Researcher: The target is a TfoX N-terminal domain-containing protein from Actinomycetes: MTYDEGLAQRIRERLGEQPAVTEKRMFGGLAFLLHGNMTVAVSDEEVVVRVGTDGSEQALARPEARPMDFTGRPMRGWVTVSGPALAEDAVLDHWITTAVAFADTLPPK

The starting nanobody, numbered sequentially along its chain, is: QLQLVESGGGLVQAGGSMRLSCAASRNSPIAIYGWHRQAPGKQRELVAKIAGDRPSYADSVKGRFTISRDNTKNTVYLQMNSLKVEDTAVYYCAADDMETFEEYWGQGTQVTVSS

A model of the two together, with the target as the first chain:
Amino acid sequence: MTYDEGLAQRIRERLGEQPAVTEKRMFGGLAFLLHGNMTVAVSDEEVVVRVGTDGSEQALARPEARPMDFTGRPMRGWVTVSGPALAEDAVLDHWITTAVAFADTLPPK
Amino acid sequence: QLQLVESGGGLVQAGGSMRLSCAASRNSPIAIYGWHRQAPGKQRELVAKIAGDRPSYADSVKGRFTISRDNTKNTVYLQMNSLKVEDTAVYYCAADDMETFEEYWGQGTQVTVSS
């Protein structure tokens, strides 16, 4: 398995049962989509959170978040959140709320 | 549509080295690339993956294999050192496109390690 299934379940519970939420399992992890747009993904023990370009500065002010690293291109609008920090429910709640808020600004796919 | 084509496989003696290449038909900067292998009679297993510039490896190949990515050539590499007979398999390049949420696979390249 290339992702923490327990963490994925905690995320699933917070996103709730609704037709707009779908999951996409891939070899690299598990992505959660809201109206077809990526919201969060679990890879290994970390969570990638889509926060949008305008949300990046505030998101990166938190100690558990870091920019997503990509060769030759910055990934503005995405942050990686460390797994140990997500053990605390309040931290996970914050990041899920942040991700949903941004995803709600996007046109459905 | 992303197409992946592996090359570089073949026959090598145990203890030897070999580099696999995976040419992607276009640049996909928000993609996770992986090398998988399938030995006869076994399930396909992830050997290495690279997300951006962050590699990770299966325990069985740590310290011996290195995955890398050259975005100027749209190519992903797997450097395999200290090869063992147990590494004999068909090796597949794969990509998870995190923009479209599609998974793409190459046709595979045979690696045979002789004792």

Modeller: All structures and effects here come from a structure prediction model, and real binding may differ.

Researcher: The first mutation is D97N, in the binder's CDR3, where the aspartate only grazes target M26. What happens without its charge?

Modeller: Predicted binding is essentially unchanged, so the starting design remains the current lead. Asparagine makes the same marginal contact, which suggests the charge matters little here.

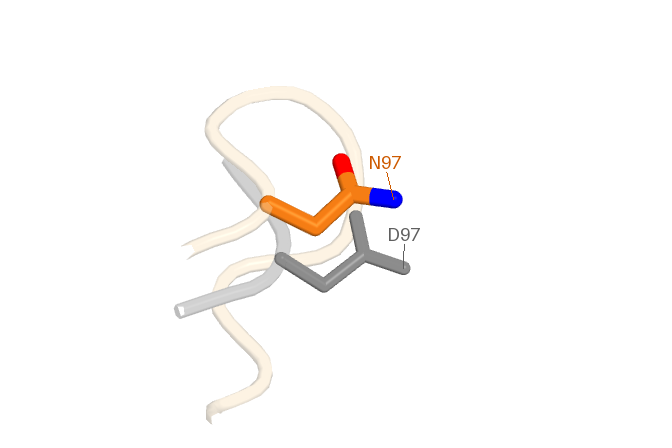
Binder mutation D97N, with the old side chain gray and the new one orange; target residues, blue in close-ups, are too distant to appear. The close-ups each come from a single predicted structure, whose polar contacts are dashed; only those that persist from model to model count as bonds in the text.

Researcher: In CDR1, binder P29 rests against target R73. What does P29V do?

Modeller: The predicted effect is neutral, and proline stays. Valine lies against target T71 and M75 instead, while binder W105 picks up target F27. One set of contacts seems to replace another of similar worth.

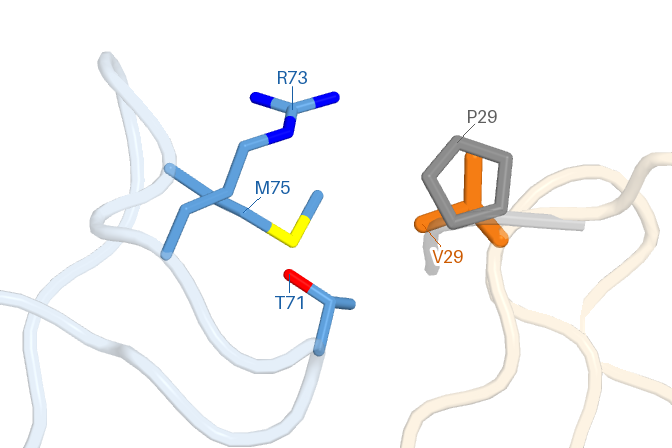
P29V with target T71, R73 and M75.

Researcher: Binder E103, in CDR3, leans on target F27 and hydrogen-bonds to its backbone. How does the charge reversal E103R fare?

Modeller: It is expected to be a far weaker binder and is dropped. The model cannot place this variant reliably, so its contacts are unknown. Arginine cannot accept a hydrogen bond as glutamate does, and it may also repel nearby target R25.

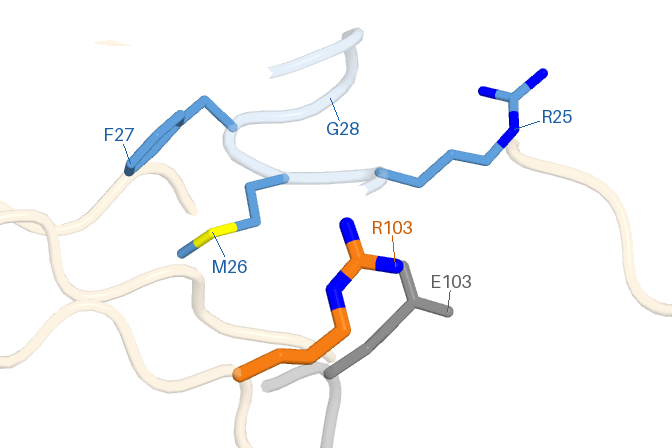
E103R with target R25, M26, F27 and G28.

Researcher: What about D53E? This CDR2 aspartate has no consistent contact with the target.

Modeller: The modelled interface is about as good as before, and the mutation is not kept. The longer glutamate hydrogen-bonds to target T71 but also presses against target D69. Repulsion between the two acids may cancel the new bond's benefit.

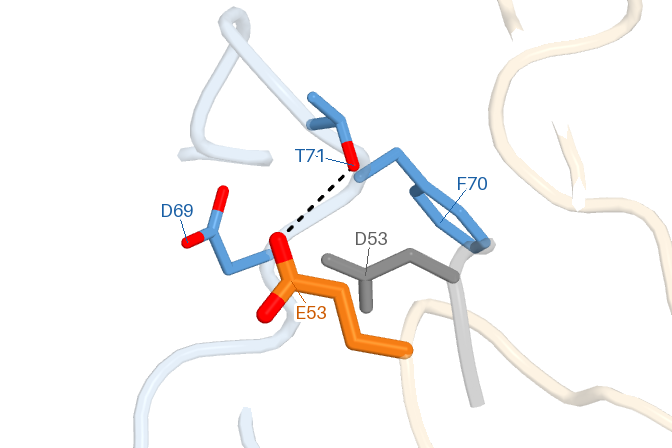
D53E with target D69, F70 and T71.

Researcher: I30W/Y33L changes CDR1 twice. Binder I30 sits against target M75 and W78, while binder Y33 just brushes target F27. What is predicted?

Modeller: The pair gives a poorer predicted binder and is set aside. No dependable binding arrangement emerges. Tryptophan may be too bulky, or the tyrosine may support the binder's own structure, but this variant cannot separate the two.

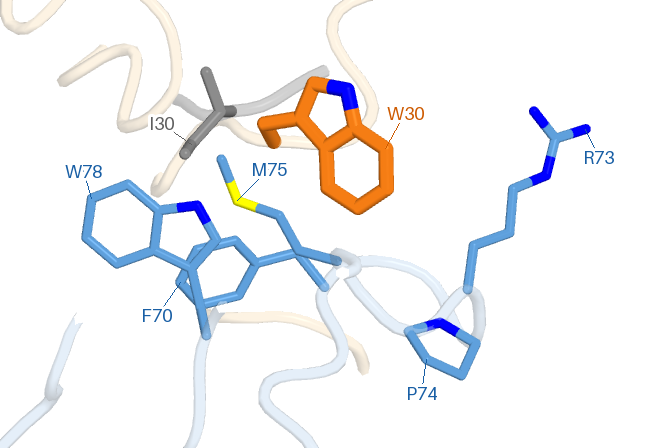
I30W with target F70, R73, P74, M75 and W78.

Researcher: Binder M98, in CDR3, contacts target M26. What comes of M98I?

Modeller: There is no appreciable predicted change, so methionine is retained. Isoleucine settles against target M68 and W78, while binder E103 loses its packing against target F27. This hydrophobic patch appears to accommodate either side chain.

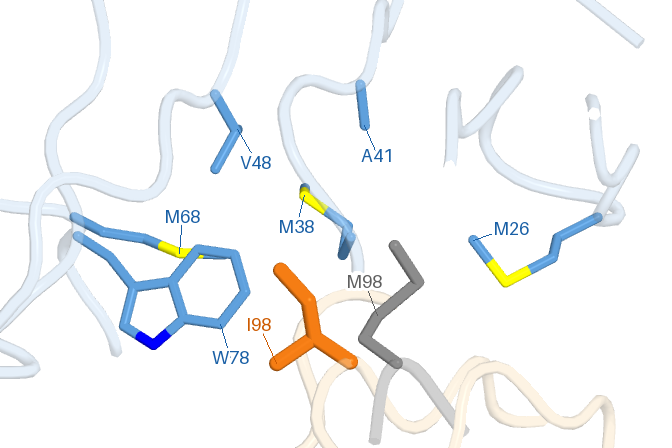
M98I with target M26, M38, A41, V48, M68 and W78.

Researcher: And A94L? That alanine begins CDR3 and touches target F27.

Modeller: It is expected to bind about as well as the current lead, which stays. Leucine meets the same ring and finds no other partner, so its extra bulk apparently adds little.

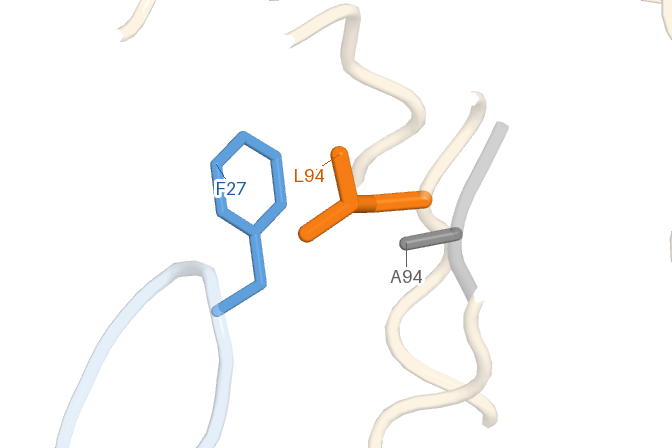
A94L with target F27.

Researcher: P29D/M98I alters the binder proline beside target R73 and the binder methionine beside target M26. How does the combination do?

Modeller: It is predicted to destabilize the complex, and neither mutation is adopted. The binder's placement is too uncertain to read contacts from. Since M98I alone is neutral, suspicion falls on the aspartate, or on how the two combine.

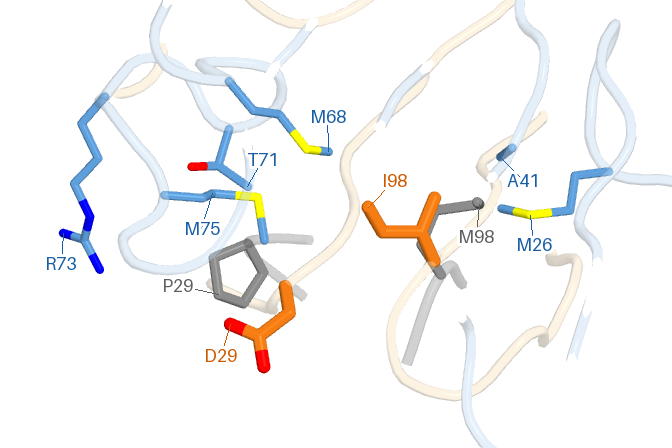
P29D/M98I with target M26, A41, M68, T71, R73 and M75.

Researcher: Binder N27, in CDR1, makes only glancing contact with target R73. What does the aromatic ring of N27Y do?

Modeller: The predicted effect is negative, so asparagine stays. A large ring might disturb the loop, but with no trustworthy model of the complex, contacts cannot explain the result.

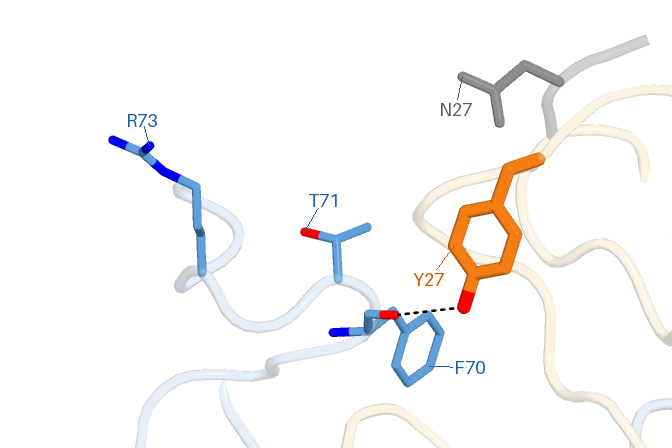
N27Y with target F70, T71 and R73.

Researcher: Next is P29G/D96E. Binder P29 touches target R73. Binder D96, in CDR3, lies against target M26 and F27 and hydrogen-bonds to the backbone of F27 and G28. What follows?

Modeller: Predicted binding holds level, and the current lead stands. Glutamate reproduces the aspartate's contacts, while glycine makes no lasting ones. Binder N27 gains target T71, and binder L46 loses target F27. The proline's contact looks dispensable, unless the changes offset each other.

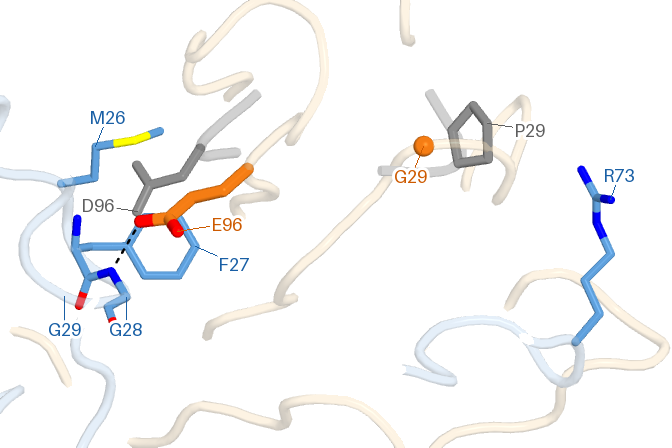
P29G/D96E with target M26, F27, G28, G29 and R73.

Researcher: In CDR1, binder I32 contacts target F27 and G28, and in CDR3, binder E102 skims target M26. What does I32Y/E102Q give?

Modeller: This variant is expected to be a stronger binder and becomes the current lead. Tyrosine keeps the old contacts, reaches target S43 and F70, and hydrogen-bonds to S43. Glutamine only grazes target K24 and M26, and binder M98 gains target M75. The tyrosine, with its broad ring and polar tip, is the likelier contributor, but neither mutation is tested alone.

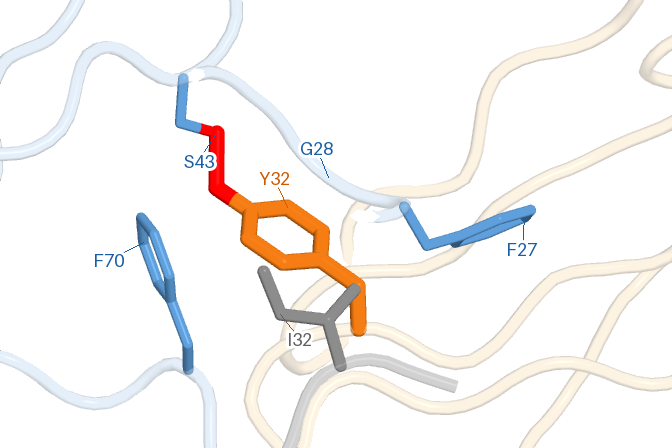
I32Y with target F27, G28, S43 and F70.

Researcher: In this new lead, binder P29 nestles against target T71, R73 and M75. What does P29D do by itself?

Modeller: The modelled interface deteriorates, so proline is kept. Aspartate hardly reaches target T71 and M75 and forms no salt bridge with R73. Binder F101 also loses its backbone hydrogen bond to target K24. As the earlier valine and glycine variants are tolerated, the trouble is probably the charge more than the missing proline.

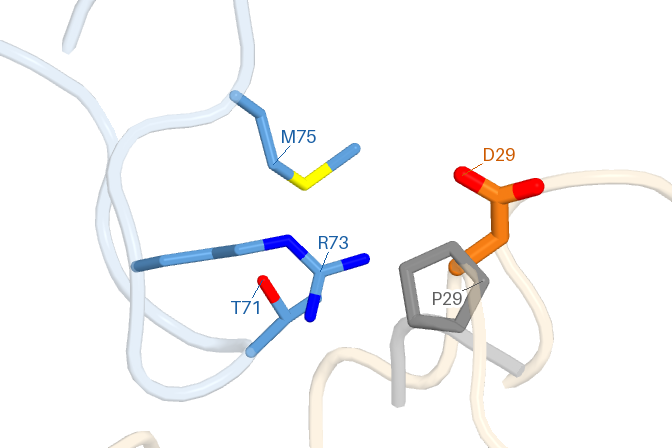
P29D with target T71, R73 and M75.

Researcher: D96L puts a hydrocarbon in place of the binder aspartate that touches target M26 and F27 and bonds to the backbone of F27 and G28. What is the result?

Modeller: The mutation is predicted to stabilize the complex and joins the current lead. Leucine gives up the hydrogen bonds but stays against target M26 and F27, and the binder shifts. Binder Y32 gains target M26 and M68 while leaving G28, binder A31 trades target F70 for M75, and binder P29 leaves target T71.

Burying a carboxylate means stripping away its water, a cost that hydrogen bonds may not repay. Leucine plausibly suits these greasy neighbours better, which also fits the lack of gain in the glutamate variant.

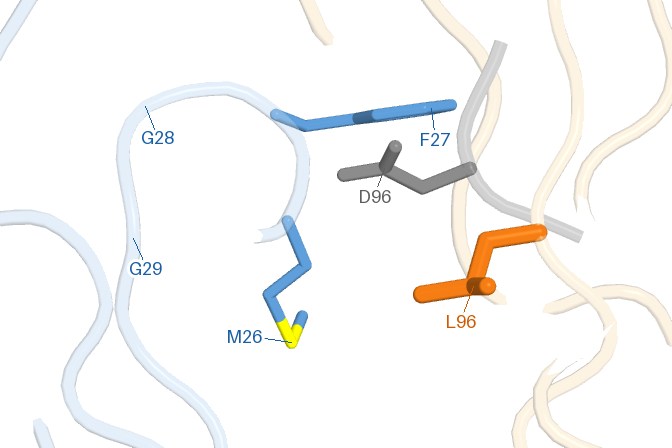
D96L with target M26, F27, G28 and G29.

Researcher: Binder E103 now has only faint contact with target R25 and F27. How does E103Q compare?

Modeller: It is a poorer predicted binder, and glutamate remains. Glutamine rests against target F27, but binder M98 loses target M38. Both replacements tried here remove the negative charge, and reversing it does more harm, so attraction to target R25 may matter even without a close salt bridge.

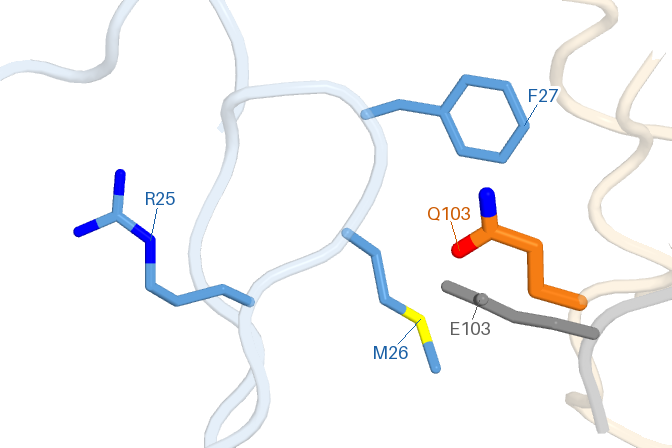
E103Q with target R25, M26 and F27.

Researcher: Binder N27 has no regular target partner in the current lead. What about N27D?

Modeller: The predicted effect is negligible, so it is not carried forward. Aspartate forms both a salt bridge and a backbone hydrogen bond with target R73. Water may compete for these groups, leaving little net benefit.

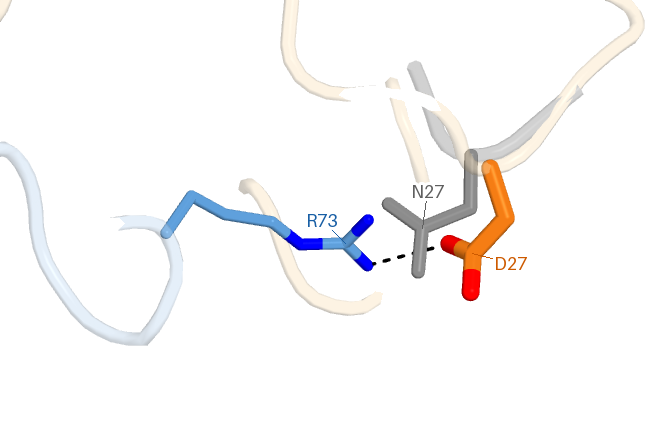
N27D with target R73.

Researcher: Binder A94 still sits against target F27. What happens with A94V?

Modeller: A weaker binder is expected, so alanine stays. Valine touches the same ring, and the contacts do not explain the loss. Size alone is a doubtful cause, since leucine is tolerated, although in the starting design. Valine's branching close to the backbone may fit badly.

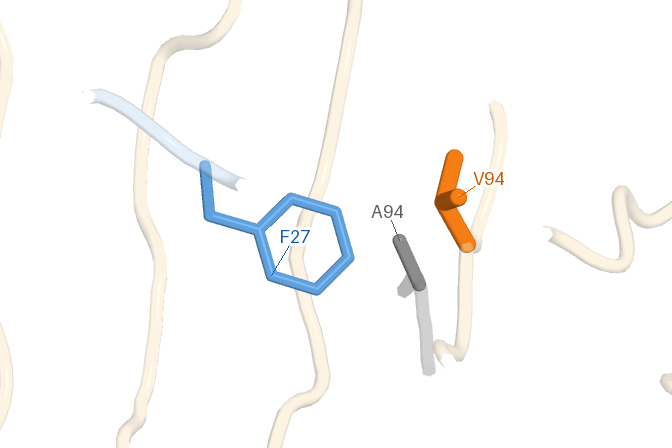
A94V with target F27.

Researcher: In CDR3, binder E99 hydrogen-bonds through its backbone to target K109. What does E99N change?

Modeller: The modelled interface improves, making this the current lead. Asparagine hydrogen-bonds to target R50 and W78, and its backbone also bonds to R50. The backbone of binder T100 takes over the bond to target K109. The short amide seems to fit a polar site that the longer glutamate leaves unused.

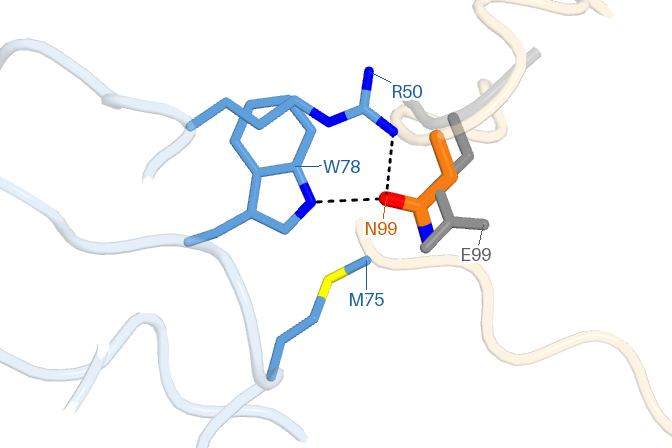
E99N with target R50, M75 and W78.

Researcher: Binder Y33, in CDR1, is only lightly in contact with target F27. How does Y33L fare alone?

Modeller: The predicted effect is strongly negative, and tyrosine is retained. Leucine has no persistent target contact. Binder Y32 loses target M26 and its hydrogen bond to S43, and binder K49 loses its packing against target F27. New contacts, from binder A51 to target F70 and from binder R69 to target F70 and T71, evidently do not compensate. Y33 probably holds neighbouring binder residues in position, which could also bear on I30W/Y33L.

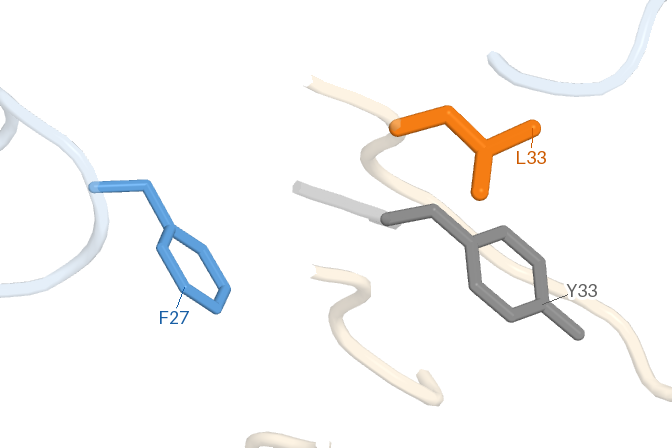
Y33L with target F27.

Researcher: Which design is best overall?

Modeller: The one carrying I32Y/D96L/E99N/E102Q. It is expected to be a far stronger binder than the start, though its interface is predicted with only moderate confidence.

Its sequence is: QLQLVESGGGLVQAGGSMRLSCAASRNSPIAYYGWHRQAPGKQRELVAKIAGDRPSYADSVKGRFTISRDNTKNTVYLQMNSLKVEDTAVYYCAALDMNTFQEYWGQGTQVTVSS

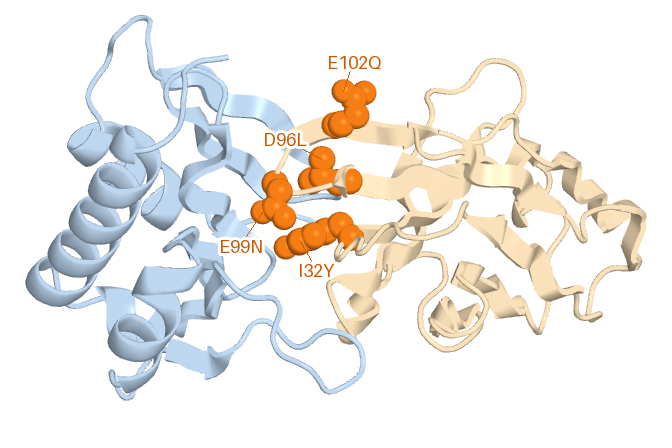
The whole final complex, with the target pale blue, the binder pale orange and side chains that differ from the start as orange spheres.

Researcher: What does this target want from a binder?

Modeller: The predictions favor hydrophobic cover for target M26 and F27. Binder Y32 and L96 touch both, and binder H36, L46, K49 and A94 also surround F27. Binder M98 covers target M38, M68 and W78, while the ring of binder F101 lies against target K24, M26, A31, L33 and M38. That points to leucine at binder position 96, alanine at 94, a nonpolar chain at 98 and probably tyrosine at 32, whose hydroxyl reaches target S43.

Around this core, they favor well-placed polar groups, especially binder N99 against target R50 and W78. Binder K49 and R54 form modelled salt bridges with target D44 and E46 respectively, though no variant tests them. Extra polar contacts from binder positions 27 and 53 bring no predicted gain.

They also favor keeping binder Y33 and E103, however small their direct contacts look. The binder changes to avoid are leucine at 33, loss of the negative charge at 103, aspartate at 29, tyrosine at 27 and valine at 94.